# Reading the interface of a minibinder against RsgA

The starting design was a 67-residue minibinder that laid a strand edge and a helix against its target, the CP-type G domain of the small ribosomal subunit biogenesis GTPase RsgA from Opitutus terrae.

Target sequence: AEQVLATNVDTVFLVTGLDRDFNLRRIERYLAVARASEAQPVVVLNKSDLHPDARGAEAEVRRITRTAPVVTLSAARGDGIAALAPWLVPGATVALLGSSGAGKSTLINRLLGKQRQDTGPLSHAMNKGRHTTTHRELLALPGGALVIDTPGLREL

Starting binder: QEIDLKEVLNFSKDKDGNTIVADKDGDYTGYYDKKDKVWKLVDKNGKILFEFKNLKSAILIMLMLVL

Here is the predicted structure of the unmutated complex.
Amino acid sequence: AEQVLATNVDTVFLVTGLDRDFNLRRIERYLAVARASEAQPVVVLNKSDLHPDARGAEAEVRRITRTAPVVTLSAARGDGIAALAPWLVPGATVALLGSSGAGKSTLINRLLGKQRQDTGPLSHAMNKGRHTTTHRELLALPGGALVIDTPGLREL
Amino acid sequence: QEIDLKEVLNFSKDKDGNTIVADKDGDYTGYYDKKDKVWKLVDKNGKILFEFKNLKSAILIMLMLVL
Repeated sequence: AEQVLATNVDTVFLVTGLDRDFNLRRIERYLAVARASEAQPVVVLNKSDLHPDARGAEAEVRRITRTAPVVTLSAARGDGIAALAPWLVPGATVALLGSSGAGKSTLINRLLGKQRQDTGPLSHAMNKGRHTTTHRELLALPGGALVIDTPGLREL
Repeated sequence: QEIDLKEVLNFSKDKDGNTIVADKDGDYTGYYDKKDKVWKLVDKNGKILFEFKNLKSAILIMLMLVL
């Protein structure tokens, strides 16, 4: 049989928005999900542009994450994205976990080098076939890292 | 804050003793393919969604698909 590309998840980005999505209990649950694997959790606090005290919110998160890294950024503005680079090295595979309101797709589009409008919301009718894949649901980033493409990443 | 995997997933063994993992609704299955030497995550129609070198990655992605 043909050799199929196989990978392991090296890192899981636990994506939480700093708006109505912000919820410390949910972040704790995401950390528990990450503990079910060998993947390194990284907490990503997105939408920093929408929070009046993003540093204070970050400090609250750091008190519950213990050793997990915390990165605060705004995918919509493109601010702070570079801080994710340590986990996006060539050959790394990452997965994103977070609610639909966390901004995962906006973040992925920034990492791919696309603007939000290129992957902005489409009508439900136009989106019905977008997640249809065959064998591989991995997205290659320009820097050589791979992102796992799940239904949650494609539904905006 | 611990997730009891057995509350969310079904675990069993294949004939060689390798773990088989499935969600409670039967939408996804993760199993070891001895010929290809990889863990395959498939949907209910048998379509291969992902292939992993270890079980824990398959479990993580399955949790993400069902949670």

Binder residues 50–54 ran alongside the target's N-terminal loop, hydrogen bonding through their backbone to T7 and N8. The following helix covered target V9, V33, A95 and I148. All interfaces here were generated by a model, and every effect on binding is a prediction from scoring them. Each trial applied its swaps to the running best binder.

## The strand edge and the turn into the helix

Trial 1 made K53N, replacing a lysine that rested on target A6 and formed backbone bonds to T7 and N8. It ranked lower than the start. Asparagine kept both bonds but leaned on N8 instead, suggesting that covering A6 mattered.

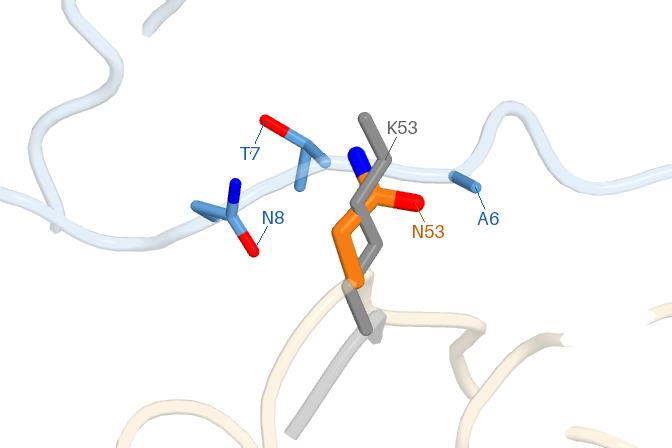
K53N beside target A6, T7 and N8, with the old side chain gray, the new one orange and target residues blue. Here and below, any dashes link polar atoms that lie close in one sampled model; the text follows the consensus of the predictions, so the two can differ.

Trial 2 combined V38F/I48L/F52S. V38 had grazed target A6, I48 had no lasting contact, and F52 lay against target T7 and I148. The variant scored below the start, with no reliable placement on the target. Losing the F52 ring was a plausible cause, though not isolated.

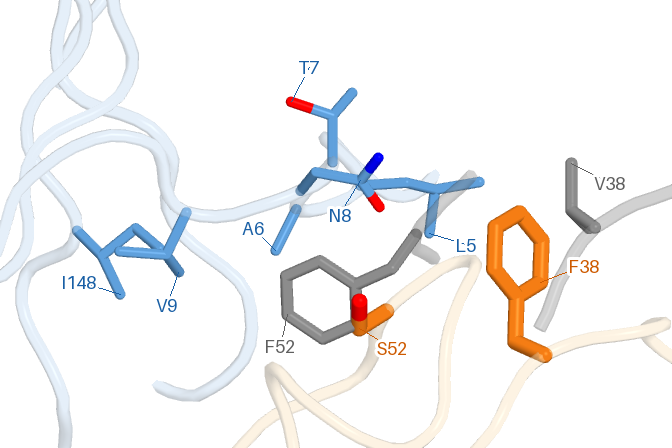
F52S and V38F near target A6, T7 and I148.

In trial 3, K47L/N54E/K56N changed residues that respectively brushed target T134, hydrogen bonded to N8 and formed a salt bridge with E38. It ranked worse. E54 lost the side-chain bond to N8, and N56 offered E38 only a hydrogen bond; either change may have contributed.

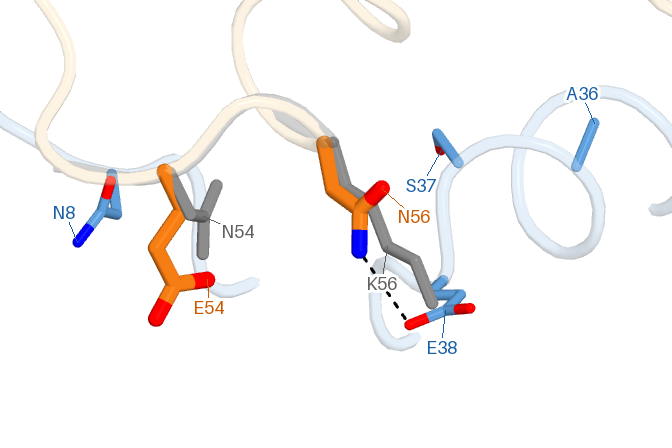
K56N and N54E with target N8, S37 and E38.

Trial 4 was Q1E/E51V/M62L. Q1 had touched target E28, E51 lay over V4 and A6, and M62 had no regular partner. The ranking hardly moved, so the start remained the running best. V51 added target L5 and kept the backbone bond to T7, while E1's backbone bonded to target R35, apparently for no net benefit.

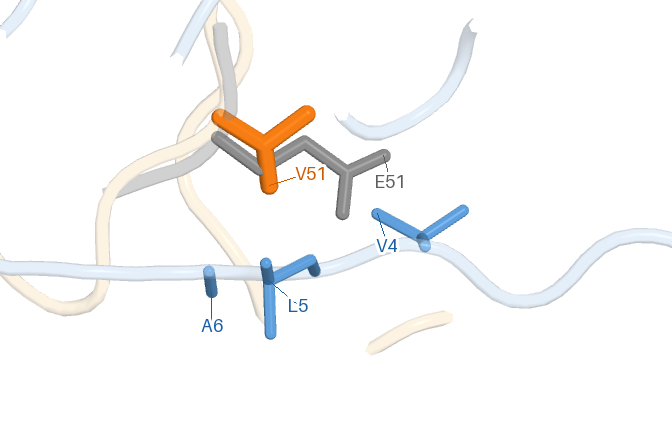
E51V against target V4, L5 and A6.

Trial 5 introduced Y28F/K53F/K56Q. Y28 had no stable target contact, K53 covered target A6, and K56 touched S37 and paired with E38. This design ranked higher and became the running best. F53 spread over both A6 and T7 with its backbone bonds intact, Q56 touched E38 without a salt bridge, and F28 stayed unengaged. A broad ring probably suited this loop better than flexible lysine, although this trial alone could not assign credit.

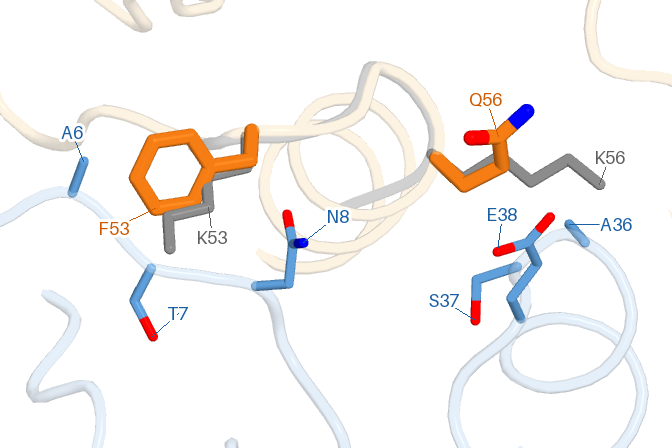
K53F and K56Q with target A6, T7 and E38.

Trial 6 made E51Q, at the glutamate lying over target V4 and A6. It scored slightly above the running best and was kept. Glutamine preserved those contacts and added a hydrogen bond to the V4 backbone. Its amide can donate such a bond, unlike glutamate or valine, which may explain the small gain.

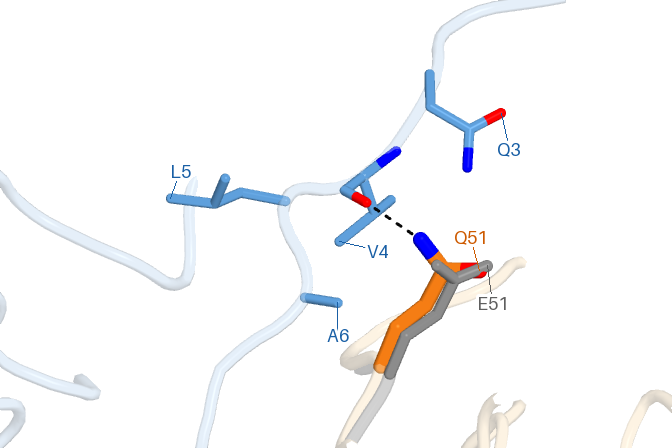
E51Q alongside target V4, L5 and A6.

Trial 7, N54Y, replaced an asparagine that sat against target N8 and bonded to it through the backbone. The result ranked lower. Tyrosine retained both interactions, so the local contacts left the drop unexplained.

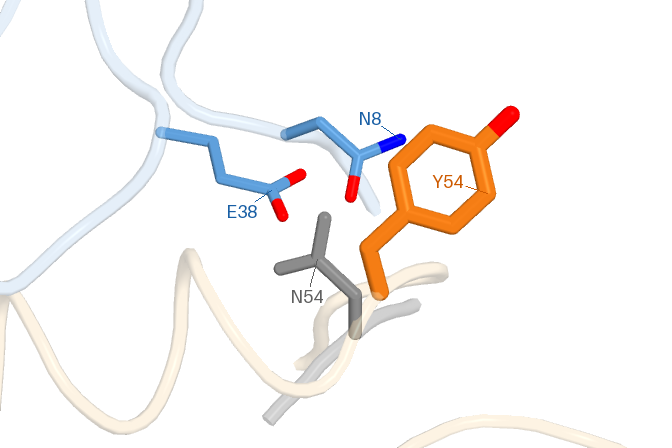
N54Y near target N8 and E38.

## The helix face

Trial 8 brought together E2W/F52S/S57L. E2 had paired with target R35, F52 covered T7 and I148, and S57 nestled against N8 and V9, hydrogen bonding to the V9 backbone. It ranked far worse, and the model found no dependable docking arrangement. A lost salt bridge, a missing ring and crowding at binder position 57 were all possible causes.

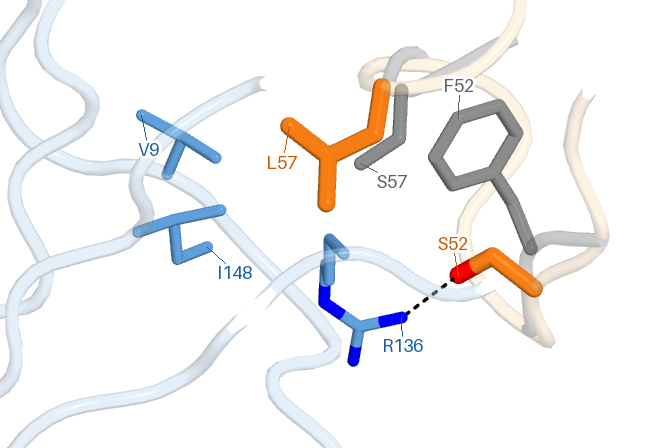
S57L and F52S near target V9, R136 and I148, with the old binder overlaid on the new pose.

Trial 9 changed only that serine beside target V9, with S57Y. The design scored far below the running best and could not be placed with confidence. Most likely a tyrosine ring could not fit where serine's short side chain had reached the target backbone.

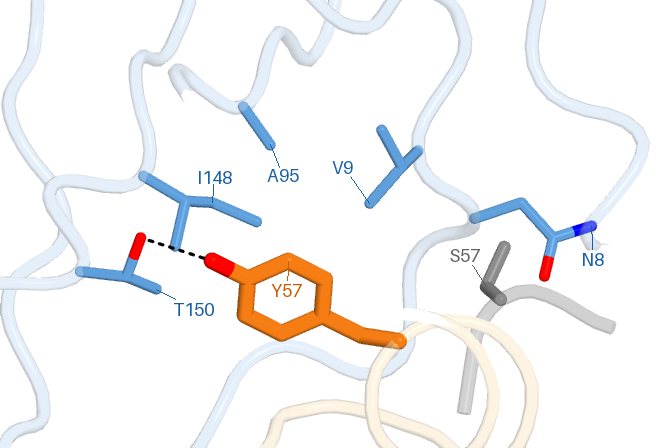
S57Y among target N8, V9, A95 and I148.

In trial 10, K47D/I59D/L63W altered an unengaged lysine, an isoleucine skimming target A36 and a leucine on target V33. It ranked far lower. W63 still met V33, while neither aspartate found a steady partner. Charge at a formerly hydrophobic position, or tryptophan's bulk, may have disturbed how the helix sat.

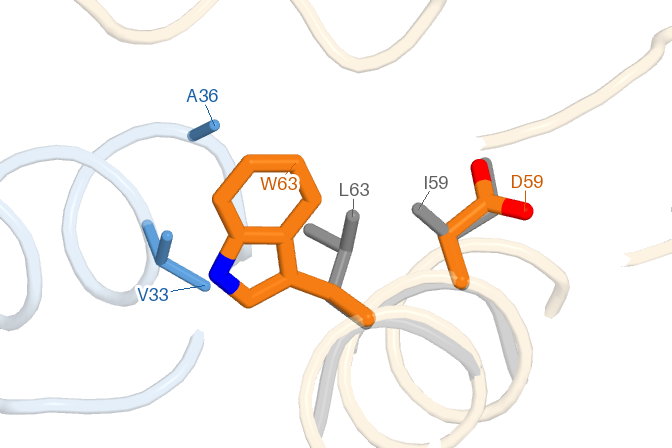
L63W and I59D facing target V33 and A36.

Trial 11 was Q1K/F50Y/S57Y. In the running best, Q1 contacted target R29 and R35, F50 rested on E137 and I148, and S57 bonded to V9. This variant ranked far worse, with no trustworthy pose. S57Y had done the same alone, so little could be learned about its companions.

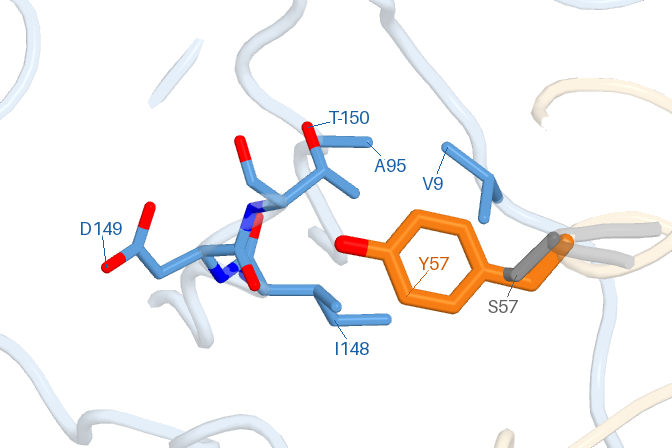
S57Y near target V9, A95 and I148, with the old binder superimposed on the new pose.

## The rim and the hydrophobic contacts

Trial 12 applied Q1E/D36E/K47E. Of the old residues, only Q1 consistently met the target, at R29 and R35. The design scored below the running best, even though E1 formed a salt bridge with R29 and E47 hydrogen bonded to target T134. Binder L63 and M64 lost contact with target V33 and T150 respectively, so new polar contacts at the rim perhaps failed to repay poorer helix packing.

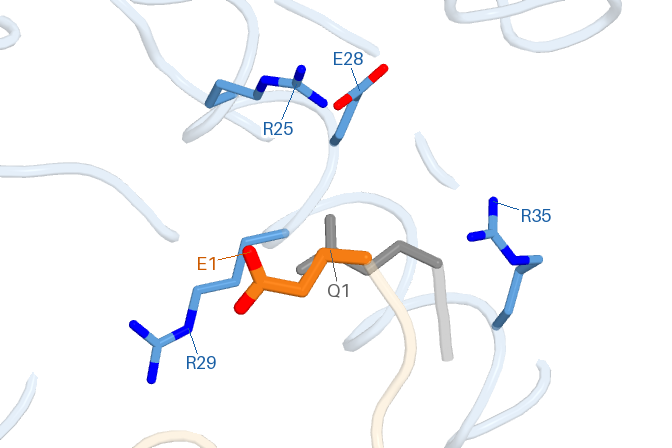
Q1E with target R25, E28, R29 and R35.

Trial 13, V38F/I48M/F50Y, involved a light touch on target A6, a contact with V4, and the ring on E137 and I148. It ranked worse. F38 settled onto A6, M48 stayed on V4, and Y50 added a hydrogen bond to the target's D149 backbone. However, binder Q51 stopped packing against V4 and F52 left I148, suggesting that the strand had shifted.

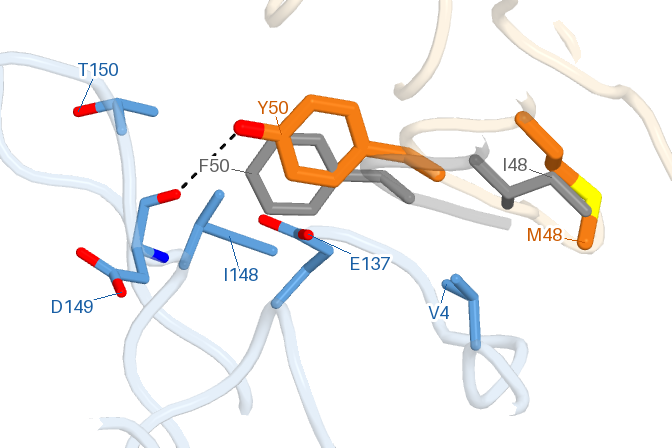
F50Y and I48M with target V4, E137, I148 and D149.

Trial 14 made N10F/K47E/M64L. N10 and K47 lacked steady partners, whereas M64 reached target A95, L97 and T150. The ranking was far lower. L64 exchanged A95 for target L153, and F10 and E47 made no lasting contacts. Branched leucine may not reach as deep as methionine, but the other swaps could also have been responsible.

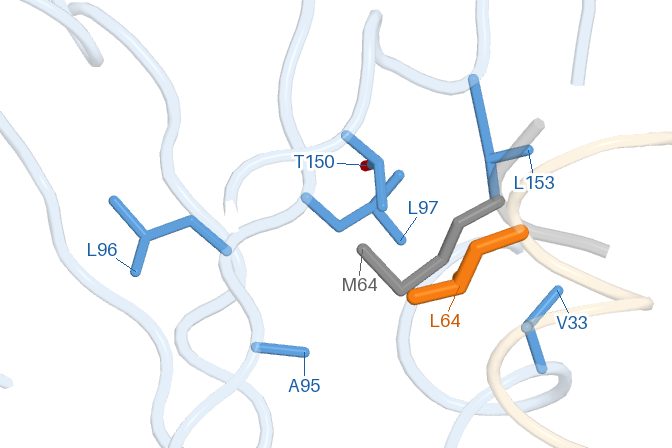
M64L among target A95, L97, T150 and L153.

## The turn over the target's N-terminal loop

Trial 15 restored the original lysine with F53K, removing the ring from target A6 and T7. It ranked lower. Lysine kept the backbone bonds and the A6 contact but no longer packed against T7. This single swap supported a contribution from F53 in trial 5, and fitted the reading of K53N: less coverage of this loop seemed costly.

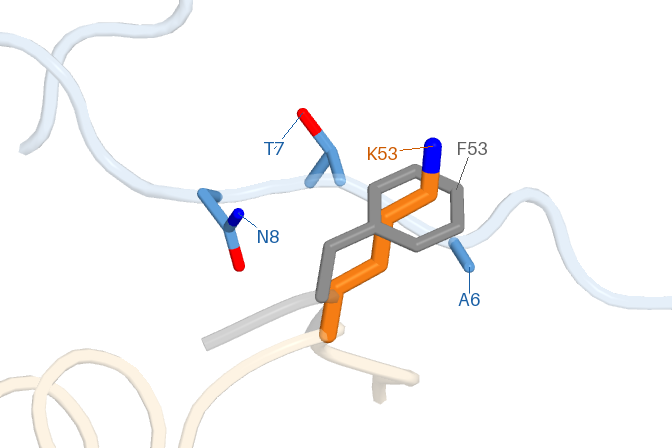
F53K beside target A6, T7 and N8.

Trial 16 used Q1E/F53K/Q56K, at residues touching target R29 and R35, A6 and T7, and E38 respectively. It scored below the running best. E1 ended up near the like charge of target E28, K53 kept only its backbone bonds, and K56 touched S37 and E38 without regaining the salt bridge. Losing F53 could have been enough, with repulsion possibly adding to it.

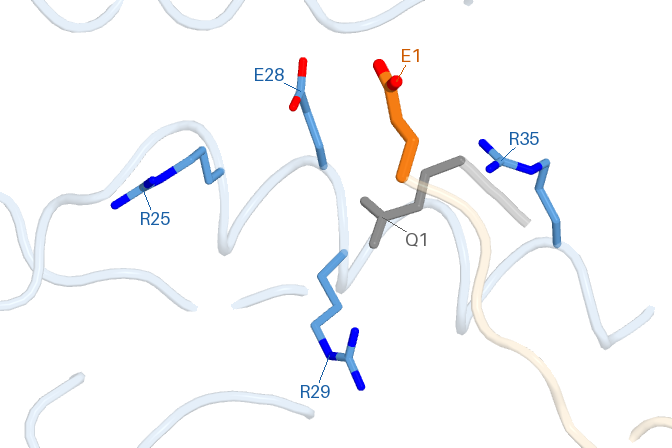
Q1E near target E28, R29 and R35.

## The patch around target E137 and T150

Trial 17 introduced D27N/L65K/V66I. Neither D27 nor V66 had a consistent target contact, and L65 only brushed target T150 and L153. The design ranked better, and all three swaps were carried forward. K65 formed a salt bridge with target E137, hydrogen bonds to T150 and the P151 backbone, and a backbone-to-backbone bond with L153. Binder N27 and F28 now rested on L153, while I66 remained unengaged. Lysine's long, charged side chain plausibly suited this oxygen-rich patch, though it was never tested alone.

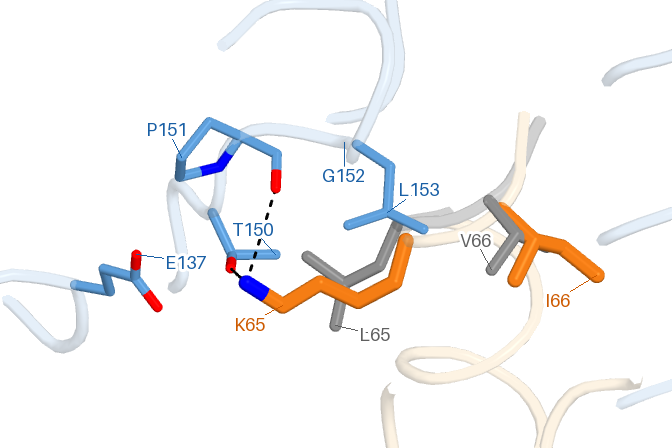
L65K and V66I with target E137, T150, P151 and L153.

Trial 18 combined F28W/L49S/F50V. F28 had lain on target L153, L49's backbone bonded to H135, and F50 covered E137, I148 and T150. It scored far below the running best. W28 lost L153 and V50 merely grazed target T7 and E137. S49 found hydrogen bonds to target T134 and E137, but these apparently could not replace the lost aromatic packing.

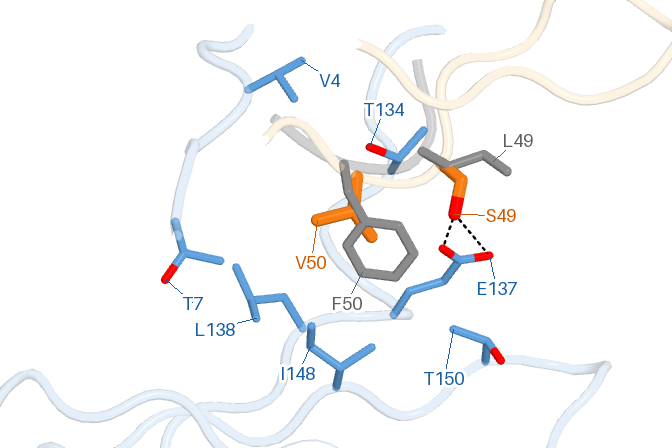
F50V and L49S with target T134, E137, I148 and T150.

## What this target wants from a binder

The best design overall came from trial 17 and ranked far higher than the start. It carried D27N/Y28F/E51Q/K53F/K56Q/L65K/V66I, and its interface was predicted with confidence.

Final binder: QEIDLKEVLNFSKDKDGNTIVADKDGNFTGYYDKKDKVWKLVDKNGKILFQFFNLQSAILIMLMKIL

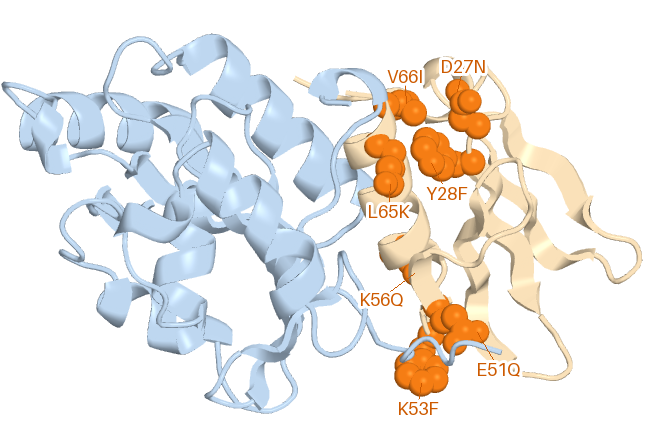
The whole final complex, with the target pale blue, the binder pale orange and side chains that differ from the start as orange spheres.

The predictions favored a binder strand paired with target T7 and N8, with phenylalanine at 53 covering A6 and T7 and, more modestly, glutamine at 51 bonding to V4. They preferred asparagine to tyrosine at binder position 54, and a small serine at 57 against the target's V9 backbone. Single swaps supported each of these choices.

Combined swaps gave less direct support to binder F50 and F52 over target I148, F28 on L153, M64 reaching A95, and K65 beside E137, with the helix's aliphatic residues covering target V9 and V33. The clearest thing to avoid was bulk at binder position 57. Designs that shrank F50 or F52 also ranked lower, and extra polar contacts at the rim did not improve predicted binding when central packing was lost.